Biochemist: The target is a Myb superfamily transcription factor from Mesangiospermae, possibly just one domain of it.

Target sequence: MDKKPIKSQDVEVRKGPWTMEEDLILMNYIANHGEGVWNSLARSAGLKRTGKSCRLRWLNYLRPDVRRGNITPEEQLLIMELHAKWGNR

Starting minibinder: MSEEGRRLLEAFRAELRAVLRRSLELFETGEITAEALEELFRSFERMARLGREMREAGVDPEIIEQRAVLRATAYQFYAELQKRWRRQQ

Modelled complex:
Amino acid sequence: MDKKPIKSQDVEVRKGPWTMEEDLILMNYIANHGEGVWNSLARSAGLKRTGKSCRLRWLNYLRPDVRRGNITPEEQLLIMELHAKWGNR
Amino acid sequence: MSEEGRRLLEAFRAELRAVLRRSLELFETGEITAEALEELFRSFERMARLGREMREAGVDPEIIEQRAVLRATAYQFYAELQKRWRRQQ
């Protein structure tokens, strides 16, 4: 089995779902610096994600005009309620 | 969108809705069982399969990406439920 193509310490990329914290970090960074060089954005914002992952997350979910996608009102409500329950941890 | 694609998207929505509702019940009651967590995990596997089937059916890649992100969001709640379950042992 071959070694990973990238150095683990230089580019450690988190796998799995984007968290609210990650979303907020990305949104705040873009608000202050604009959209730009996605390859370097993840590192500059302190995110353990690839530039492609950051771009896709922003374009598909976080951009102010995207919320009209295929998410349903019920899904939105349930997710909001779940965040409230998790936030009481 | 094709009729097959529409059916697959509807199936994905039903799985996600069930996962979100069940997760909310578990957070609300605090009665988390290994069986409930296993059922949730199997639902995530079904959603991953549905995502691949939607791609094969030609569903708009943006819709598929939005579904994948919602699945990942739901998975974050599942991970927290696993953490709480372990603390109860």
């Amino acid at each position: 089995m071959d070694k990973k193509p990238i150095k683990s310490q230089d580019v450690e990329v988190r796998k799995g779902p984007w968290t609210m914290e990650e979303d907020l970090i990305l949104m705040n960074y873009i608000a202050n610096h604009g959209e730009g060089v996605w390859n370097s954005l993840a590192r500059s914002a302190g995110l353990k994600r690839t530039g492609k992952s950051c771009r896709l997350r922003w374009l598909n979910y976080l951009r102010p005009d995207v919320r009209r996608g295929n998410i349903t009102p019920e899904e939105q409500l349930l997710i909001m309620e779940l965040h409230a329950k998790w936030g009481n941890r | 969108m094709s009729e097959e694609g529409r059916r697959l998207l509807e199936a994905f929505r039903a799985e996600l809705r069930a996962v979100l509702r069940r997760s909310l019940e578990l957070f609300e009651t605090g009665e988390i069982t290994a069986e409930a967590l296993e059922e949730l995990f199997r639902s995530f596997e079904r959603m991953a399969r549905l995502g691949r089937e939607m791609r094969e059916a030609g569903v708009d890649p943006e819709i598929i990406e939005q579904r994948a992100v919602l699945r990942a969001t739901a998975y974050q709640f599942y991970a927290e439920l696993q953490k709480r379950w372990r603390r109860q042992q």

Structural biologist: Every structure and binding outcome here is a computed prediction, not a measurement.

Biochemist: The first step changes the binder by Q66E+E80K. What happens?

Structural biologist: It underperforms the starting design in silico, so that remains the parent. In the binder's third helix, Q66 hydrogen-bonds to target N70 and E80 to target W86. Both replacements still touch those partners, but the bonds disappear and the pose shifts. Losing either bond could be responsible.

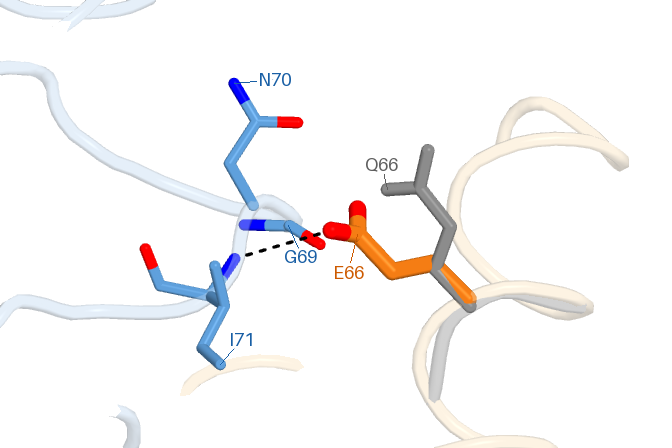
Q66E near target G69, N70 and I71, with the old side chain gray and overlaid on the new pose, the new one orange and target residues blue. Dashes in these pictures mark polar contacts in a single prediction; the text goes by what most predictions agree on, which may be fewer bonds.

Biochemist: What about Y75F+Q82K?

Structural biologist: The pair outperforms the parent in silico and is carried forward. Binder Y75, in the third helix, has no steady contact, whereas F75 settles against target L24, M27 and N28 as the pose shifts. Binder F12 and F41 also reach target M20 and L24. Shedding the hydroxyl probably suits this largely greasy patch. Position 82 makes no steady contact either way, though its share isn't isolated.

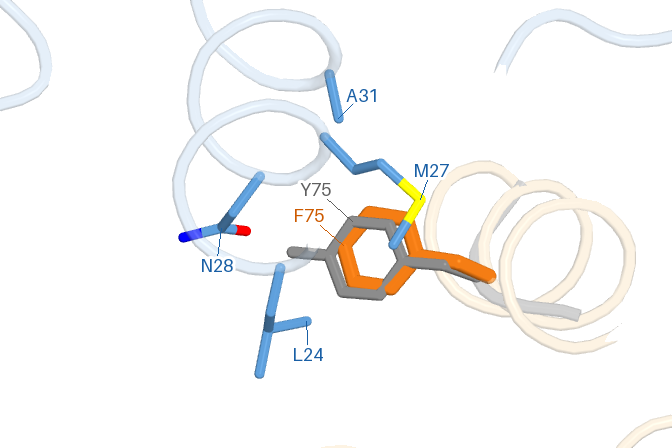
Y75F beside target L24, M27, N28 and A31.

Biochemist: And E80I, by itself?

Structural biologist: In silico, it underperforms the parent. Isoleucine lies against target W86 just as glutamate does, while binder R13 loses its hydrogen bond to target N70 and binder F77 leaves target I79. The local contacts don't explain this, but extra hydrophobicity here brings no evident benefit.

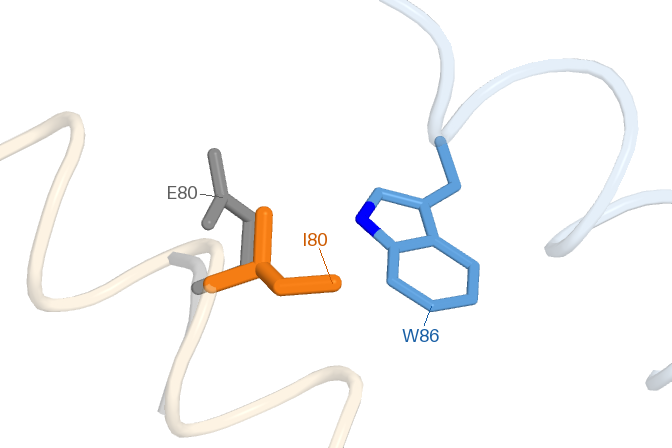
E80I next to target W86.

Biochemist: How does Q76N+A79G fare?

Structural biologist: That combination underperforms in silico. Binder residue 76 moves from target P64 to W86, and G79 loses alanine's faint touch on target A31. The pose shifts, breaking the salt bridge from binder R17 to target E74. Glycine may loosen the third helix, but the two effects aren't separated here.

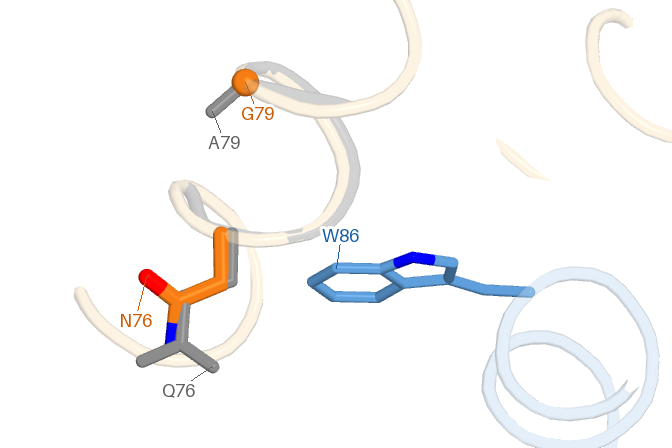
Q76N+A79G, with target W86 drawn.

Biochemist: Next comes F44W+R86Y.

Structural biologist: The parent outperforms this variant in silico. F44, in the binder's second helix, rests on target L24, and binder R86 hydrogen-bonds to target N32. Neither replacement holds a steady contact, and the pose moves. Tryptophan may be too bulky there, although the lost bond could matter as much.

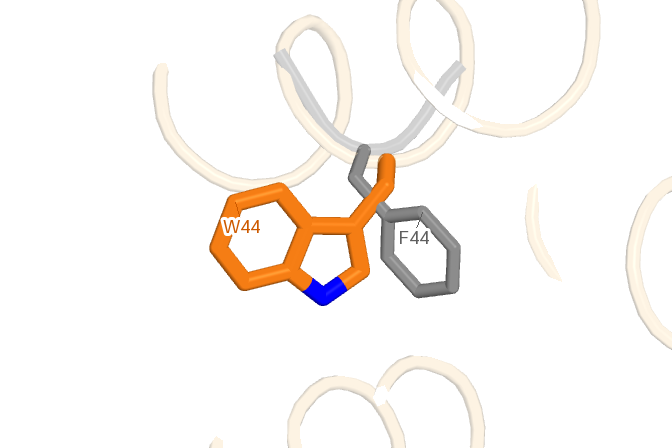
F44W, with no target residue near enough to draw.

Biochemist: What does Q76N+W85Y do?

Structural biologist: It outperforms the parent in silico and takes its place. The shorter N76 keeps glutamine's contact with target P64 and adds a hydrogen bond to the backbone of target L62. Binder K82 gains one to target N32. Residue 85 has no steady contact before or after, so asparagine is the plausible contributor, but its opposite result alongside A79G shows that context matters.

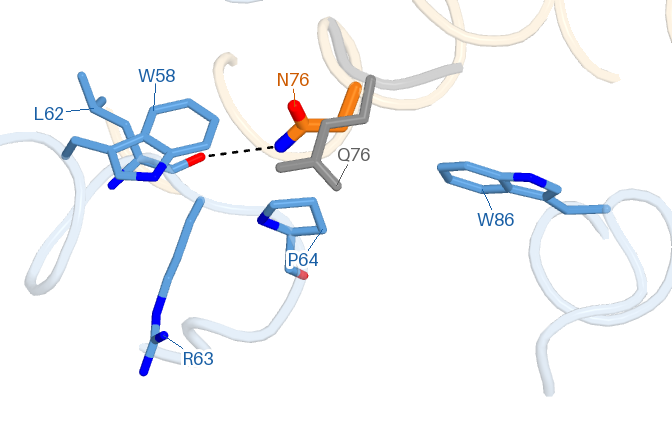
Q76N among target W58, L62, R63, P64 and W86.

Biochemist: Over in the binder's first helix, what about L24F?

Structural biologist: Phenylalanine underperforms leucine in silico. Binder L24 lies against target E81 and L82; the ring keeps L82 but trades E81 for K85. Binder F27 and E28 both lose target K85, suggesting that the larger side chain crowds its neighbours.

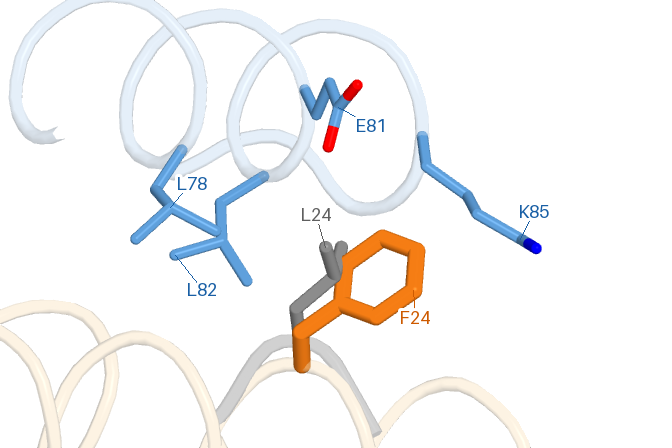
L24F facing target L78, E81, L82 and K85.

Biochemist: And L20W, one turn away?

Structural biologist: It performs about level with the parent in silico and isn't kept. Binder L20 nestles among target E75, L78, I79 and L82, while tryptophan reaches only L78 and L82. A large hydrophobic group seems tolerated without offering any advantage.

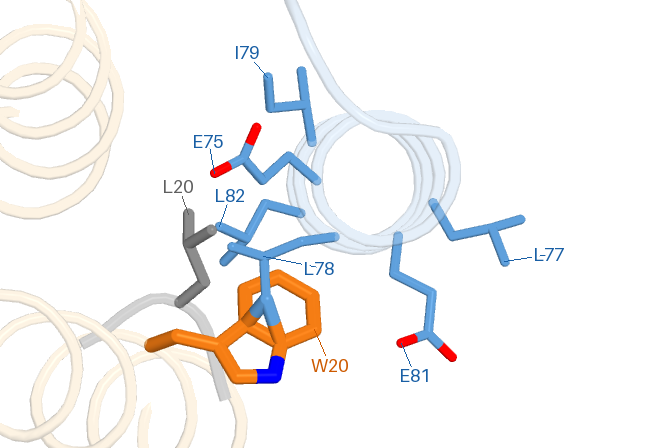
L20W near target E75, L78, I79 and L82.

Biochemist: What follows from N76E?

Structural biologist: It underperforms in silico by a wide margin. Glutamate touches target P64 and W86 but loses the hydrogen bond to the target L62 backbone. Asparagine's amide can donate to a carbonyl and a carboxylate cannot, and tucking a charge into this spot is probably costly too.

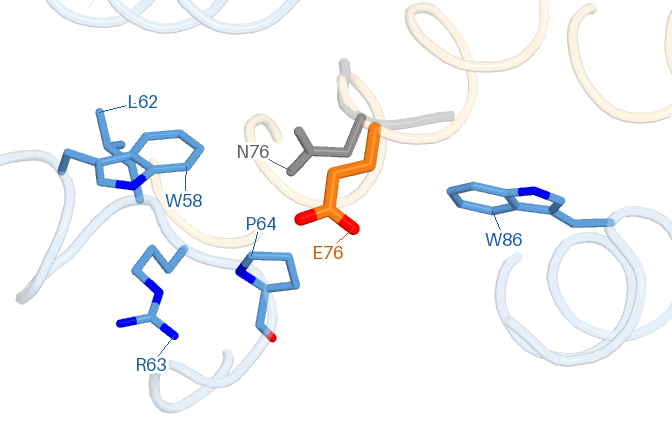
N76E amid target W58, L62, P64 and W86.

Biochemist: How about E28R+A72D?

Structural biologist: This heavily underperforms in silico, and no reliable pose emerges. In the parent, binder E28 touches target K85, and binder A72 fits against target M27 and L62. Arginine might repel the lysine, and aspartate would put charge against hydrophobic side chains, but without a trustworthy structure both are conjecture.

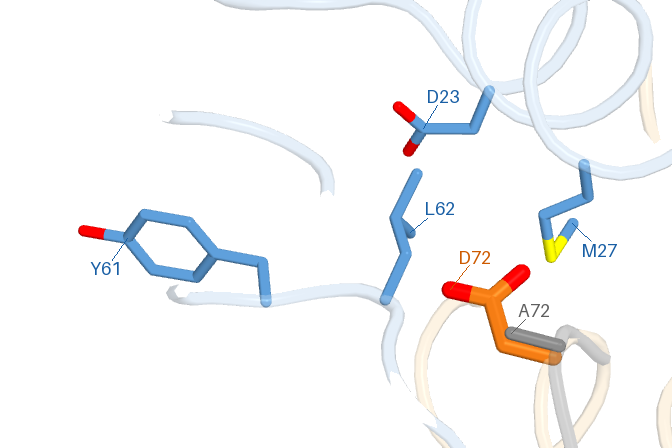
A72D with target D23, M27, Y61 and L62.

Biochemist: Suppose the change is F75H.

Structural biologist: Histidine underperforms phenylalanine badly in silico. The ring's hold on target L24, M27 and N28 vanishes, the pose shifts, and binder F12 and F41 lose their contacts in that region. Tyrosine also fails to engage here, so the patch appears to want a nonpolar ring.

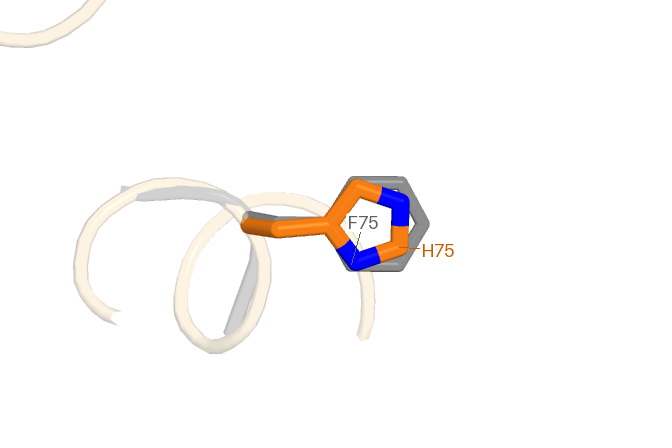
F75H, with no target residue within drawing range.

Biochemist: Where does V69N+R71I land?

Structural biologist: Roughly even with the parent in silico, so the parent stays. Binder residue 69 swaps target Y61 and R68 for G69. I71 still touches target M20 but lacks arginine's hydrogen bond to its backbone, and binder N76 loses its bond to target L62. New contacts, from binder F27 to target W86 and binder R52 to target E21, may compensate.

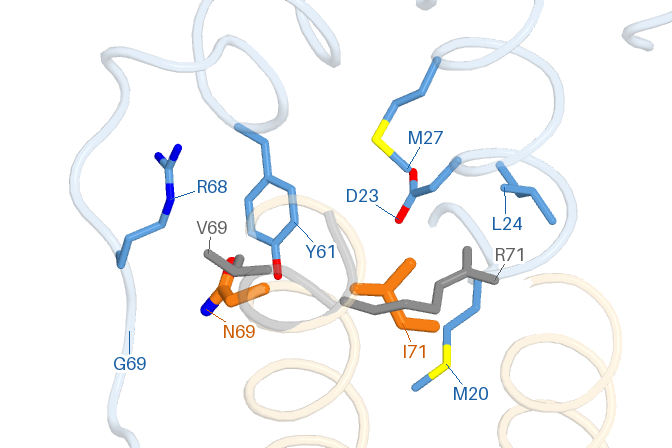
V69N+R71I near target M20, Y61, R68 and G69.

Biochemist: And V69G alone?

Structural biologist: In silico it outperforms the parent by a large margin, and becomes the new parent. Valine leans on target Y61 and R68; glycine instead hydrogen-bonds to R68 through its own backbone. Removing the side chain probably lets that target loop approach the third helix. Meanwhile, binder R13 takes over from R67 in forming a salt bridge with target E75.

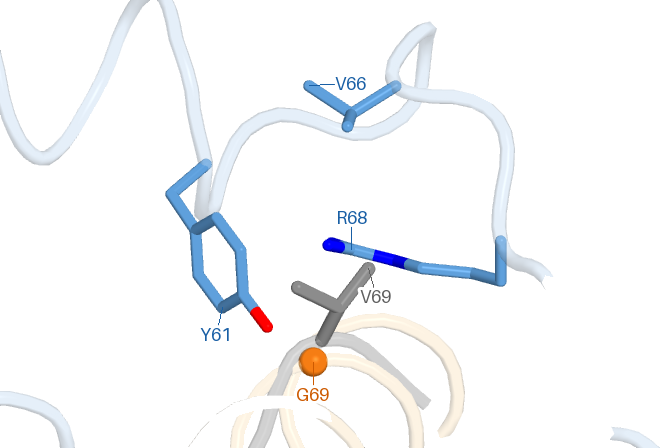
V69G beside target Y61, V66 and R68.

Biochemist: What comes of L20M+R21N?

Structural biologist: The pair underperforms severely in silico. Binder L20 sits on target L78, I79 and L82, and R21 forms a salt bridge with target E74. The variant docks differently, with binder M20 against target M27, N28 and A31, and N21 bonding to target N28 and N32. Together, the original residues may hold the first helix in place.

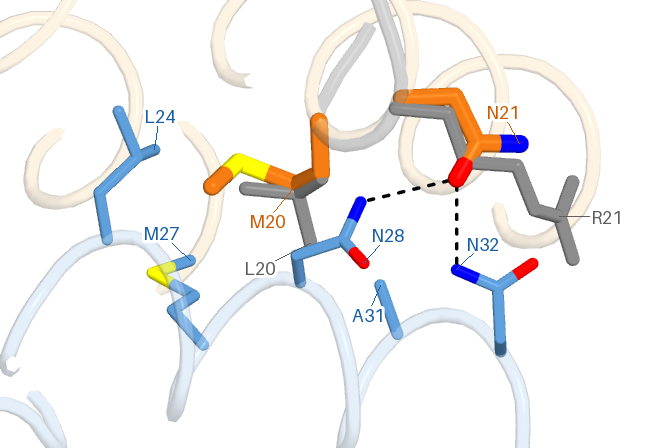
L20M+R21N near target M27, N28, A31 and N32.

Biochemist: Then there is G51R+N76F.

Structural biologist: The parent far outperforms it in silico. Binder G51 only grazes target M20; arginine bonds to the target W18 backbone but brings its charge close to target R57. F76 touches target A31, giving up the L62 backbone bond and the contacts with P64 and W86. Either charge repulsion or the displaced residue 76 could account for the drop.

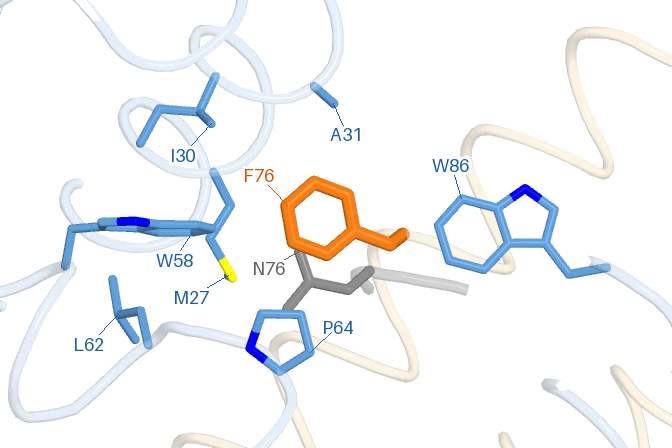
N76F among target A31, L62, P64 and W86.

Biochemist: What about F44V+F77L?

Structural biologist: Here the design underperforms sharply in silico. Binder F77 spans target I79, L82, H83 and W86, while leucine retains only L82 and W86. Residue 44 slips from target L24 to M20. The smaller side chains probably underfill both hydrophobic patches, though I can't apportion the loss.

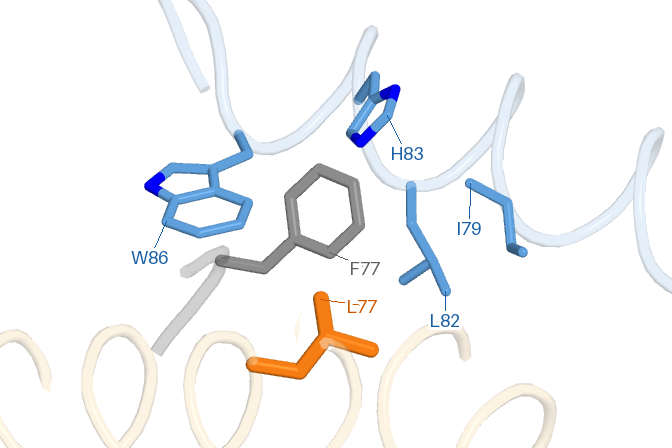
F77L against target I79, L82, H83 and W86.

Biochemist: How does L20S compare?

Structural biologist: Serine underperforms in silico. It keeps target L78 but misses I79 and L82, and binder R17 loses its salt bridge to target E75. Since tryptophan is tolerated here, the position seems to need hydrophobic bulk more than an exact shape.

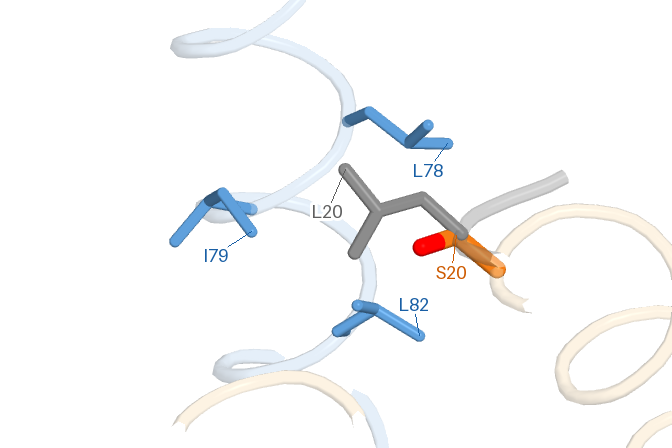
L20S facing target L78, I79 and L82.

Biochemist: And R52K+R84S?

Structural biologist: It neither outperforms nor underperforms appreciably in silico, and is not adopted. Binder R52 forms a salt bridge with target E21, which lysine merely brushes. R84 skims target K85, W86 and R89, and serine only W86. The lost bridge may be dispensable, or offset by removing a positive charge near basic target residues.

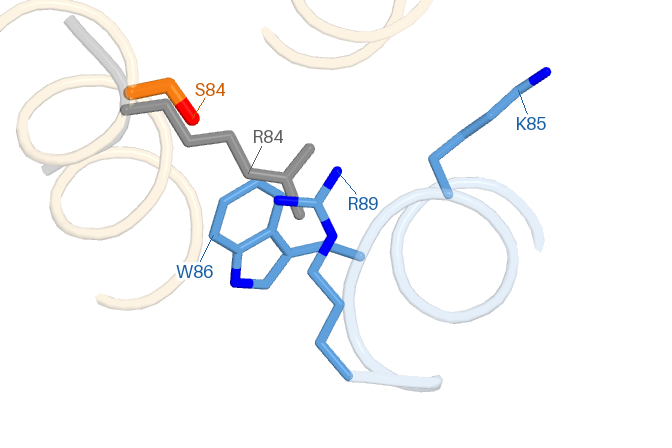
R84S near target K85, W86 and R89.

Biochemist: Which design is best overall?

Structural biologist: The one carrying V69G+Y75F+Q76N+Q82K+W85Y. It far outperforms the starting design in silico, with a confidently predicted interface.

Its sequence is: MSEEGRRLLEAFRAELRAVLRRSLELFETGEITAEALEELFRSFERMARLGREMREAGVDPEIIEQRAGLRATAFNFYAELKKRYRRQQ

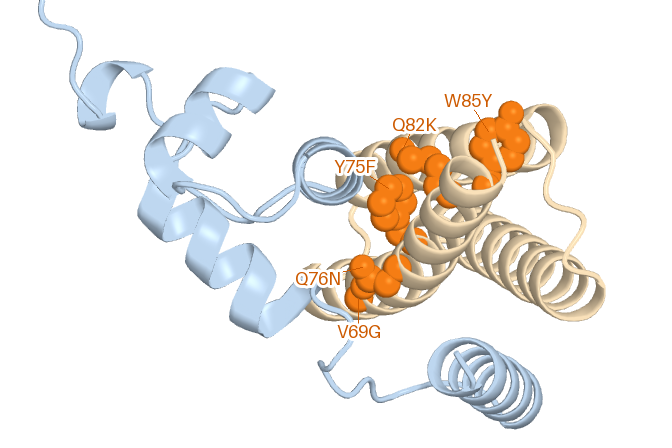
The whole final complex, with the target pale blue, the binder pale orange and side chains that differ from the start as orange spheres.

Biochemist: So what does this target want from a binder?

Structural biologist: The predictions favor covering two hydrophobic patches. Target M20, L24 and M27 take binder F12, F41, F44, A72 and especially the nonpolar ring of F75. Target L78, I79, L82 and W86 take binder L20, L24 and F77, with hydrophobic bulk preferred at 20 and leucine over phenylalanine at 24.

Between the patches, they favor glycine at binder 69, bonding to target R68, and a short amide at 76 for the target L62 backbone. Around the edges, binder R13, R17 and R21 pair with target E74 and E75, while binder Q66, E80 and K82 supply hydrogen bonds.

The modelled results argue against histidine at binder 75, glutamate at 76, serine at 20 and isoleucine at 80. Charge at 72 and smaller residues at 44 and 77 also look unfavorable, though that evidence comes only from paired changes.